# Nanobody substitutions at the interface with a transglycosylase SLT domain-containing protein

The target was a transglycosylase SLT domain-containing protein from the Parcubacteria group.

Target sequence: MKVVEITSVASVEEAIAAEAKAEGVSPTLAKSIAFCESTNRQYIANGQVLRGKKNPADVGLFQINEKYHLEKSRELGFDIYTSEGNIGYAMWLLKNEGSRHWNPSRRCWQA

Starting nanobody, numbered sequentially along the chain: EVQVVESGGGLVQPGGSLRLSCAASGFSFSTGRVRVGWYRQAPGNQHERVAIISSHYTTTYPDSVKGRFTISRDNAKNTGYLQMNSLKSEDTAVYYCATTRWTPDLMIKEYWGQGTQVTVSS

All structures and binding outcomes described here were computed predictions, and none was measured.

## Trial 1: P104N/L106V

In the starting design, the initial reference, binder CDR3 residue Pro104 rested on target Thr82. Nearby, binder Leu106 formed a backbone hydrogen bond with target Ala10 and contacted Val12, Ala15, Ser83 and Glu84. P104N/L106V was predicted to destabilize binding and was discarded. The variant could not be placed reliably on the target, and the effects of the two substitutions could not be separated.

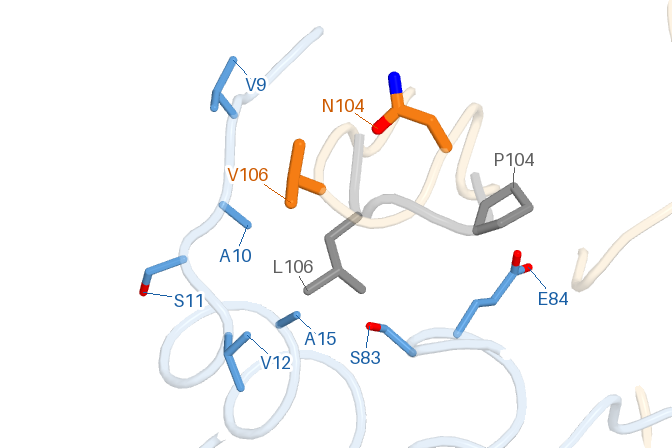
P104N/L106V near target Ala10, Val12, Ala15, Ser83 and Glu84, with old side chains gray, new ones orange and target residues blue. These views use one predicted model apiece and draw its polar contacts as dashes; a bond that most other predictions lack is treated as absent in the text.

## Trial 2: L106Y/K109I

This trial replaced binder Leu106, which lay against target Val12 and Ala15, and CDR3 Lys109, which contacted and hydrogen-bonded to target Thr7. Applied to the reference, the pair disfavored modelled binding and was dropped. No dependable binding geometry emerged. Tyrosine may have been too bulky for the leucine site, although K109I could also have contributed.

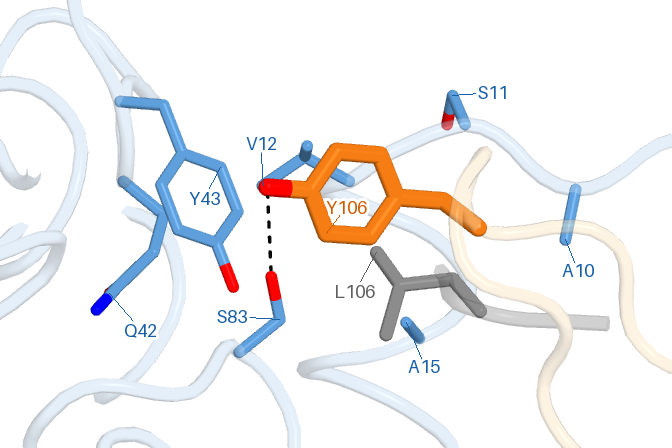
L106Y beside target Ala10, Val12, Ala15, Tyr43 and Ser83.

## Trial 3: H56L

Binder His56, in CDR2, lay against target Phe78. H56L made for a better predicted binder and became the reference. Leu56 retained Phe78 and also reached target Glu23 and Trp92. Elsewhere, binder Thr58 gained a hydrogen bond to target Lys95, while binder Trp102 gained packing and a hydrogen bond with target Glu19 and lost Ala18. A nonpolar side chain probably suited the aromatic patch of Phe78 and Trp92 better than the polar imidazole did.

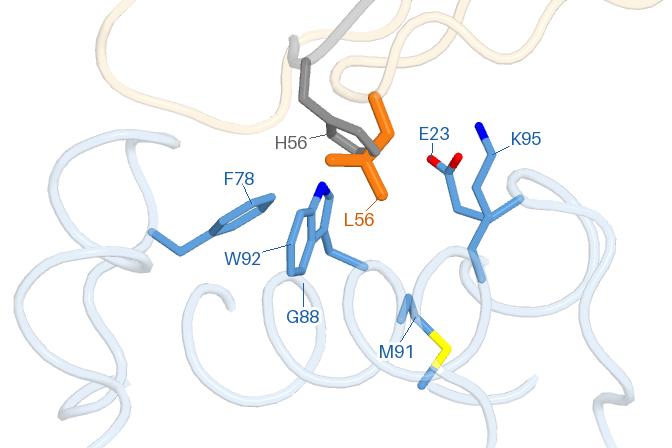
H56L among target Glu23, Phe78, Met91, Trp92 and Lys95.

## Trial 4: L106V

Binder Leu106 now contacted target Ile87 as well as Val12, Ala15, Ser83 and Glu84, and kept its backbone bond to Ala10. L106V alone was predicted to be strongly destabilizing for binding and was rejected. No reliable contacts could be assigned. Valine is shorter and branches closer to the backbone, so it plausibly failed to fill the space between these helical residues.

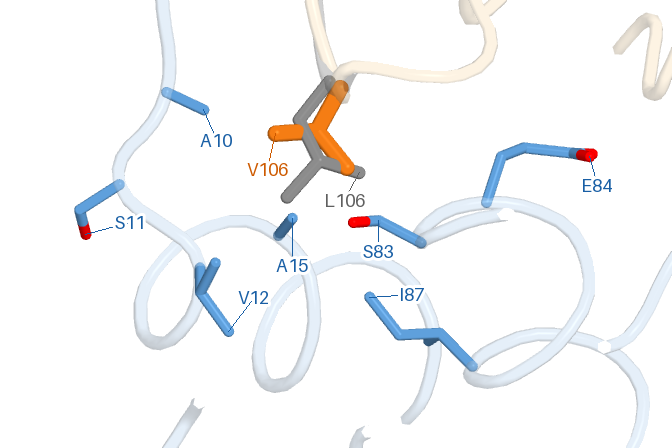
L106V with target Ala10, Val12, Ala15, Ser83, Glu84 and Ile87.

## Trial 5: G32K/T58K

Binder Gly32, in CDR1, had no persistent target contact, whereas CDR2 Thr58 lay against target Glu23 and hydrogen-bonded to it and to Lys95. Introducing lysine at both positions strongly disfavored predicted binding, and the reference was retained. The complex was too uncertain to interpret. Repulsion from target Lys95 and loss of glycine's backbone freedom were both possible causes.

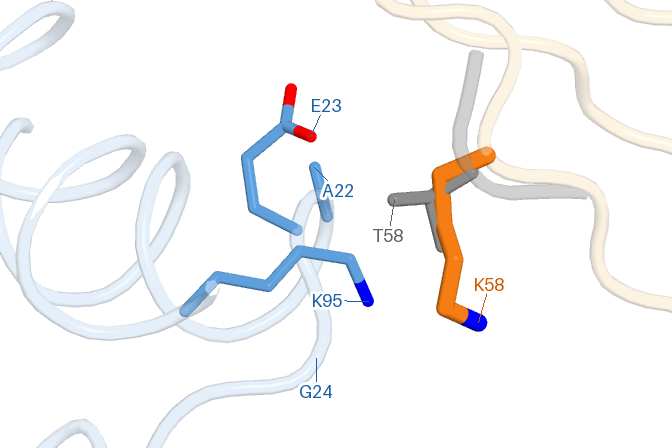
T58K beside target Ala22, Glu23, Gly24 and Lys95.

## Trial 6: S54A/E110R

Binder Ser54, in CDR2, hydrogen-bonded to target Glu23, and CDR3 Glu110 paired through its backbone with target Ile6. S54A/E110R made for a much worse predicted binder and was not kept. The nanobody had no well-defined placement. Alanine removed a hydrogen-bonding hydroxyl and arginine reversed a charge beside the target strand, but neither change was tested alone.

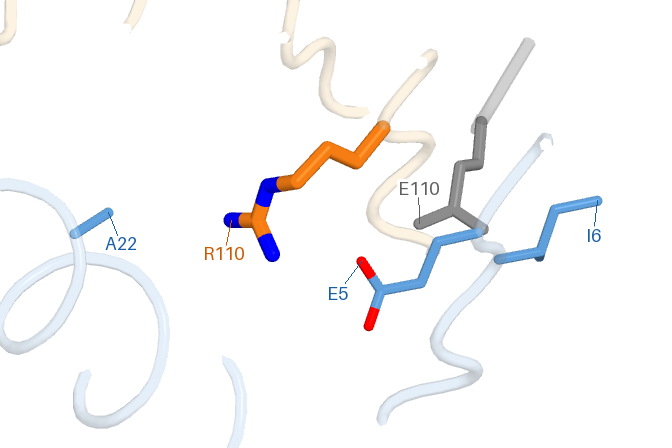
E110R near target Glu5, Ile6 and Ala22.

## Trial 7: R33G/K109Q

Binder Arg33, in CDR1, contacted target Phe78 and formed a salt bridge with Glu84. In this reference, binder Lys109 formed a salt bridge with target Glu5 in addition to its Thr7 contacts. R33G/K109Q was computed to destabilize binding and was set aside.

Both new residues only grazed the target. Binder Gly32 gained a backbone bond to target Gly77 and binder Met107 reached Thr7, while binder Pro104 lost a backbone bond to Glu84. The gains apparently did not offset the lost side-chain interactions.

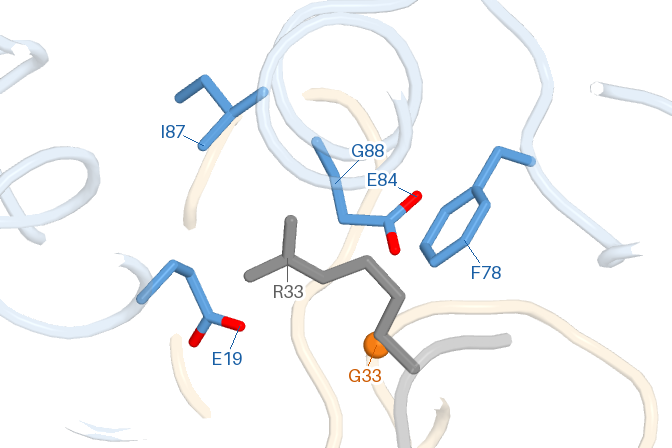
R33G with target Glu19, Phe78, Glu84 and Gly88.

## Trial 8: K109T

Binder Lys109 was next replaced alone, altering the side chain that engaged target Glu5 and Thr7. Applied to the reference, K109T disfavored predicted binding and was not carried forward. Thr109 touched Glu5 without a salt bridge and lost both the hydrogen bond and the packing with Thr7, although binder Met107 gained contact there. Threonine was probably too short to cover this stretch of the target strand.

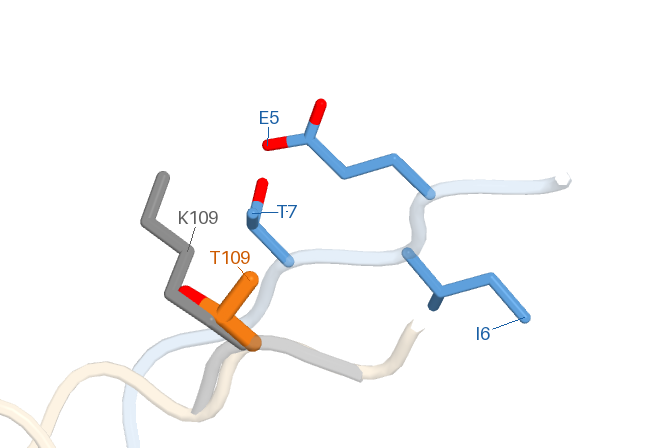
K109T alongside target Glu5, Ile6 and Thr7.

## Trial 9: L56F

Binder Leu56 contacted target Glu23, Phe78 and Trp92. L56F gave a worse binder in the prediction, so leucine stayed. Phe56 kept the aromatic partners but lost Glu23. Contacts formed elsewhere with target Met1, Ala22 and Lys95, while binder Pro104 lost a backbone bond to target Ser83. The larger, flat ring may have fitted the patch less well despite being hydrophobic.

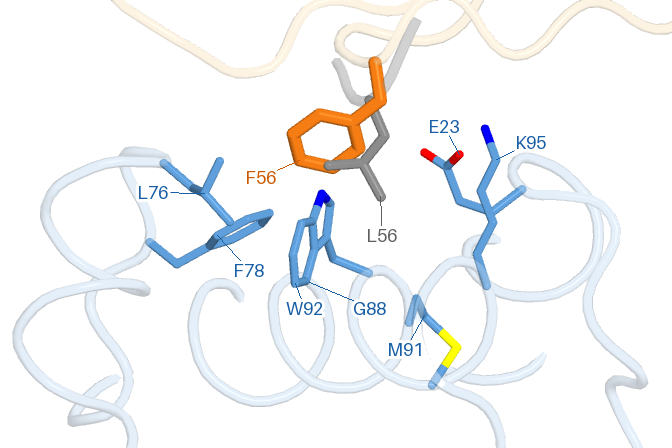
L56F among target Glu23, Phe78, Met91 and Trp92.

## Trial 10: K109L

Leucine replaced binder Lys109, the partner of target Glu5 and Thr7. The substitution was predicted to be roughly neutral for binding, and the reference kept lysine. Leu109 lost the salt bridge and hydrogen bond but still lay against Thr7. Comparison with K109T suggested that reaching Thr7 mattered more than carrying a charge, or that nonpolar packing could compensate for the polar interactions.

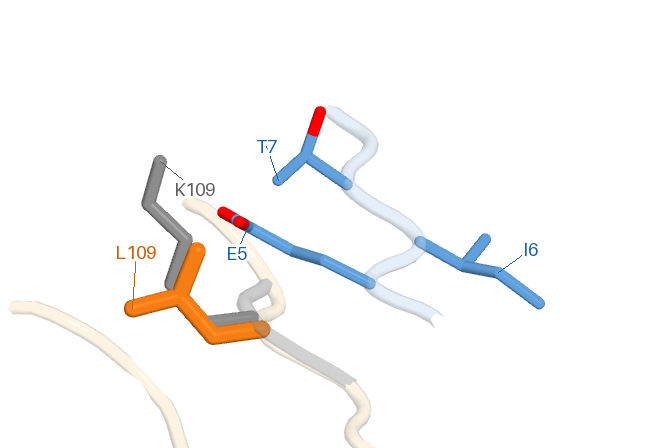
K109L alongside target Glu5, Ile6 and Thr7.

## Trial 11: L106F

Binder Leu106 occupied the site lined by target Val12, Ala15, Ser83, Glu84 and Ile87. L106F strongly disfavored computed binding and was discarded. No trustworthy arrangement of the complex was obtained. Since both the smaller valine and the larger phenylalanine fared poorly, the site appeared to select for size and shape as well as hydrophobicity.

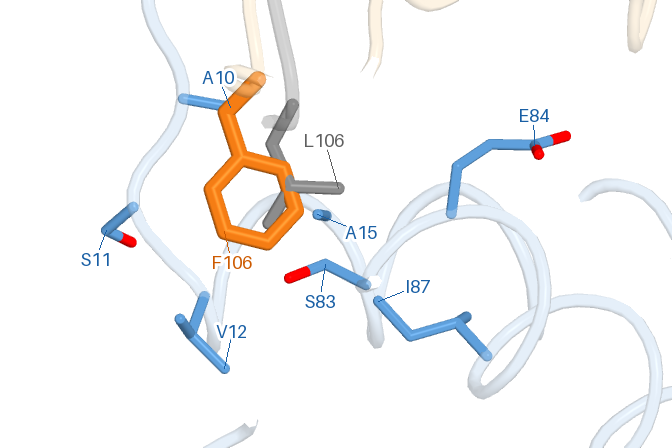
L106F with target Val12, Ala15, Ser83, Glu84 and Ile87.

## Trial 12: L56I

Binder Leu56, lying against target Glu23, Phe78 and Trp92, was exchanged for its isomer. L56I made for a worse predicted binder and was dropped. Ile56 touched the same residues, so the contacts did not explain the difference. Branching nearer the backbone may have made the fit less comfortable.

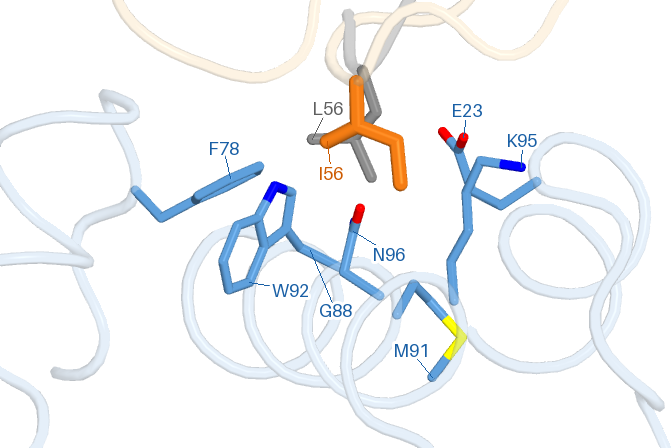
L56I among target Glu23, Phe78, Met91 and Trp92.

## Trial 13: Y57P/K109H

Binder Tyr57, in CDR2, made no consistent contact with the target, while binder Lys109 engaged target Glu5 and Thr7. Y57P/K109H was predicted to destabilize binding severely and was rejected. The binding geometry was unresolved. Proline restricts the backbone and could have distorted the loop between binder Leu56 and Thr58, but a contribution from histidine could not be excluded.

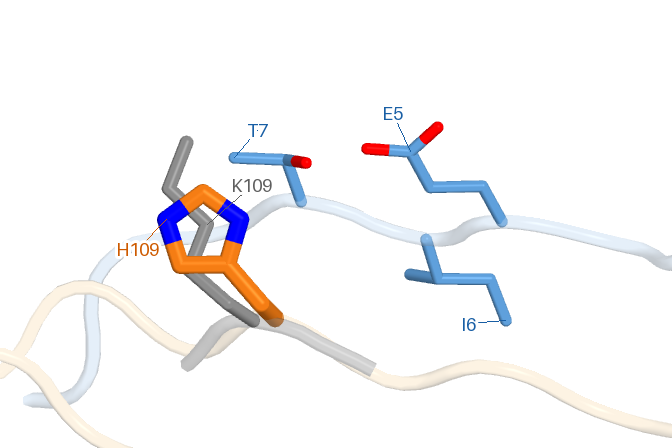
K109H alongside target Glu5, Ile6 and Thr7.

## Trial 14: W102L/T103G

Binder Trp102, in CDR3, contacted target Ala10, Ala15, Glu19 and Glu84 and hydrogen-bonded to Glu19. Its neighbor Thr103 only brushed Glu84. Applied to the reference, W102L/T103G favored predicted binding, and both substitutions were carried forward.

Leu102 retained packing with Ala15, Glu19 and Glu84 but not the hydrogen bond, and Gly103 remained peripheral. Binder Arg35, Leu106 and Met107 gained packing against target Ala22, Ala10 and Thr7, respectively. Binder Pro104 lost its contact with target Thr82 and its backbone bonds to Ser83 and Glu84. A less bulky, more flexible loop may have settled better on the target, although neither substitution could be credited alone.

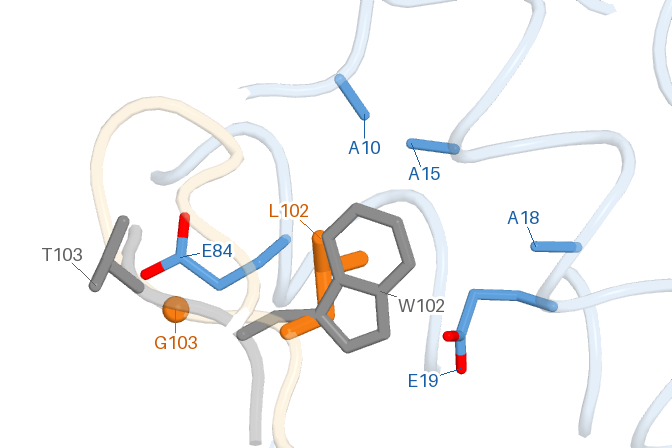
W102L/T103G near target Ala10, Ala15, Ala18, Glu19 and Glu84.

## Trial 15: R33L/G103L

Binder Arg33 lay against target Phe78 and Glu84 and formed a salt bridge with the latter, which binder Gly103 scarcely reached. R33L/G103L made for an essentially unchanged binder in the prediction and was not adopted. Leu33 gave up the salt bridge and contacted target Glu19, Phe78 and Gly88, while Leu103 stayed marginal. Binder CDR2 gained contacts with target Ala22, Glu23 and Met91. Either both substitutions had little effect or their effects cancelled.

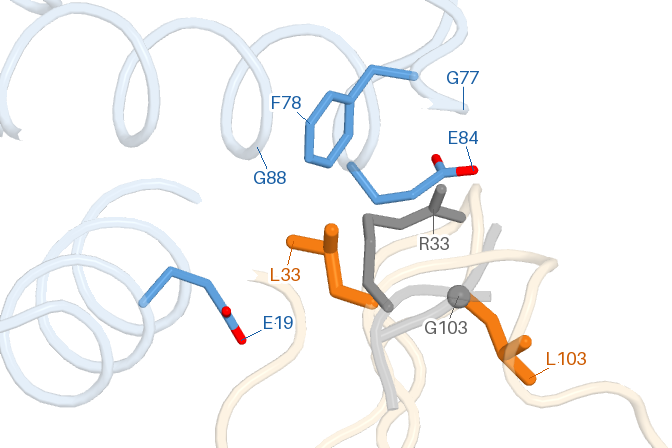
R33L/G103L near target Glu19, Phe78, Glu84 and Gly88.

## Trial 16: R35I

Binder Arg35, in CDR1, formed a salt bridge with target Glu19 and rested on Ala22 in the same helix. R35I was predicted to destabilize binding, so arginine was retained. Ile35 preserved only the Ala22 contact, suggesting that the charge pair contributed something that nonpolar packing did not replace.

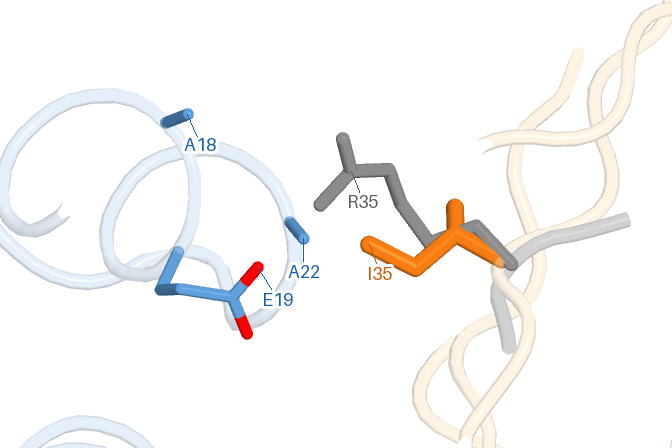
R35I beside target Ala18, Glu19 and Ala22.

## Trial 17: M107D

Binder Met107, in CDR3, lay against target Thr7. M107D disfavored modelled binding and was discarded. Asp107 lost Thr7 and made only glancing contact with target Ser8 and Val9. A short, charged side chain that is costly to remove from water was probably a poor substitute for methionine along this strand.

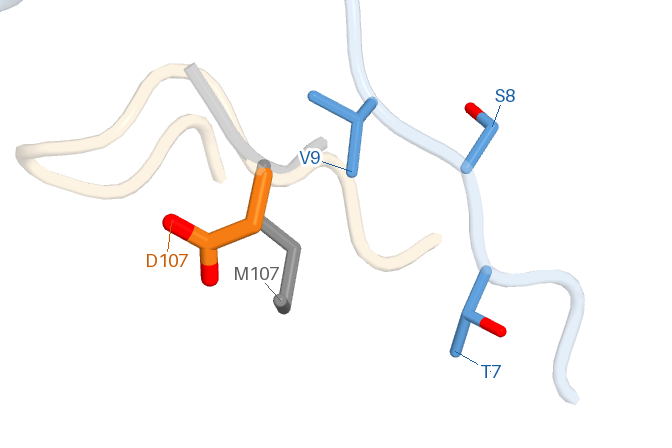
M107D alongside target Thr7, Ser8 and Val9.

## Trial 18: R33L

Binder Arg33, which contacted target Phe78 and paired with Glu84, was replaced while binder Gly103 was left intact. R33L made for a better predicted binder and became the reference. Leu33 fitted against target Glu19, Phe78, Glu84 and Gly88. Binder Ser54 gained contact with target Ala22, and binder Ser55 and the Leu56 backbone gained hydrogen bonds to target Glu23.

Compact nonpolar packing, with closer engagement of CDR2, apparently outweighed the lost salt bridge. The result also implied that G103L had offset this benefit in trial 15.

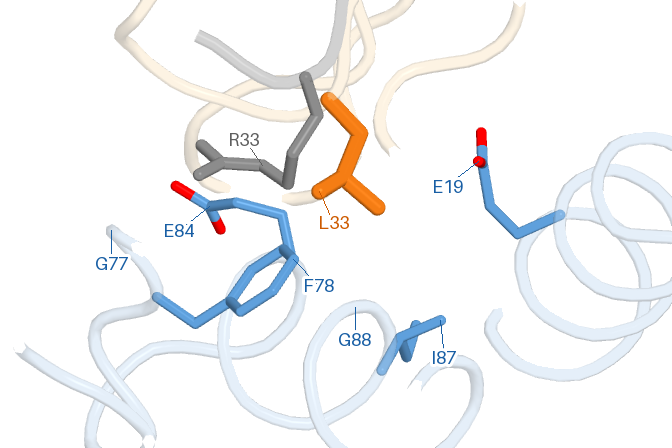
R33L among target Glu19, Phe78, Glu84, Ile87 and Gly88.

## Trial 19: L33A/G103I

Binder Leu33 contacted target Glu19, Phe78, Glu84 and Gly88, whereas binder Gly103 only skimmed Glu84. L33A/G103I was predicted to be strongly destabilizing for binding and was rejected. Ala33 hardly reached Glu19 and Phe78, Ile103 remained peripheral, and the CDR2 contacts gained with R33L disappeared. Other binder residues made new contacts with target Thr7, Gly77 and Glu84, but these did not compensate. Lost packing at position 33 and reduced loop flexibility at 103 may both have contributed.

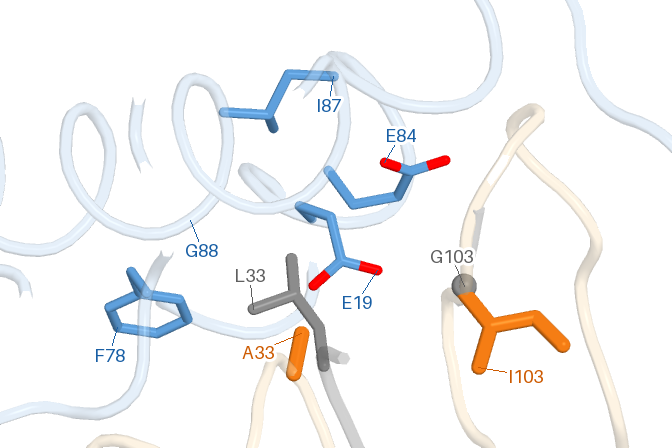
L33A/G103I near target Glu19, Phe78, Glu84 and Gly88.

## Final design: R33L/H56L/W102L/T103G

The variant from trial 18 was the best overall. It was predicted to bind far better than the starting design, and its interface was modelled with confidence.

Final sequence: EVQVVESGGGLVQPGGSLRLSCAASGFSFSTGLVRVGWYRQAPGNQHERVAIISSLYTTTYPDSVKGRFTISRDNAKNTGYLQMNSLKSEDTAVYYCATTRLGPDLMIKEYWGQGTQVTVSS

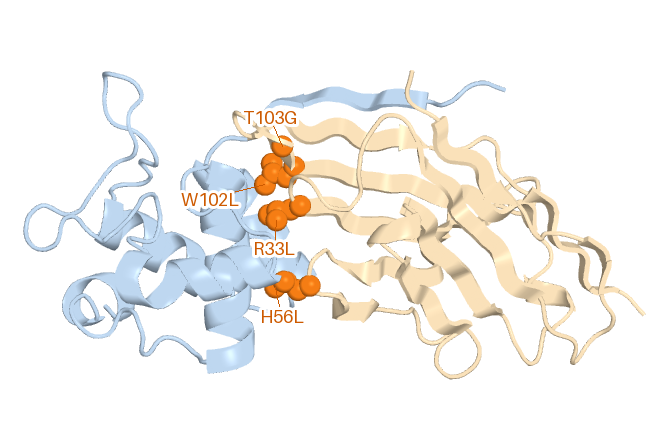
The final complex, with the target pale blue, the binder pale orange and the side chains changed by R33L/H56L/W102L/T103G as orange spheres.

The predictions favored a binder that paired with the target's N-terminal strand while packing against the adjacent helices. Binder Leu106, Ile108, Glu110 and framework Trp112 formed backbone hydrogen bonds with target Ala10, Ser8, Ile6 and Val4, respectively. Along this strand, longer side chains were preferred: methionine over aspartate at binder position 107, and lysine or leucine over threonine at 109.

Against the helices and target Phe78, the predictions favored leucine at binder positions 33, 56 and 106, and at 102 in combination with Gly103. Polar contacts complemented this packing. Binder Arg35 paired with target Glu19, binder Ser54, Ser55 and Thr58 offered hydroxyls to target Glu23, and Thr58 also reached target Lys95. Salt bridges differed in predicted value, since arginine was preferred at binder position 35 but was bettered by leucine at 33.

The predictions argued against valine or phenylalanine at binder position 106, isoleucine or phenylalanine at 56, and isoleucine at 35, and indirectly against a bulky residue at 103. Very small residues at 33, lysine at 32, proline at 57, arginine at 110 and loss of the hydroxyl at 54 or 58 also accompanied poorer predicted binding, although each was examined only as part of a double substitution.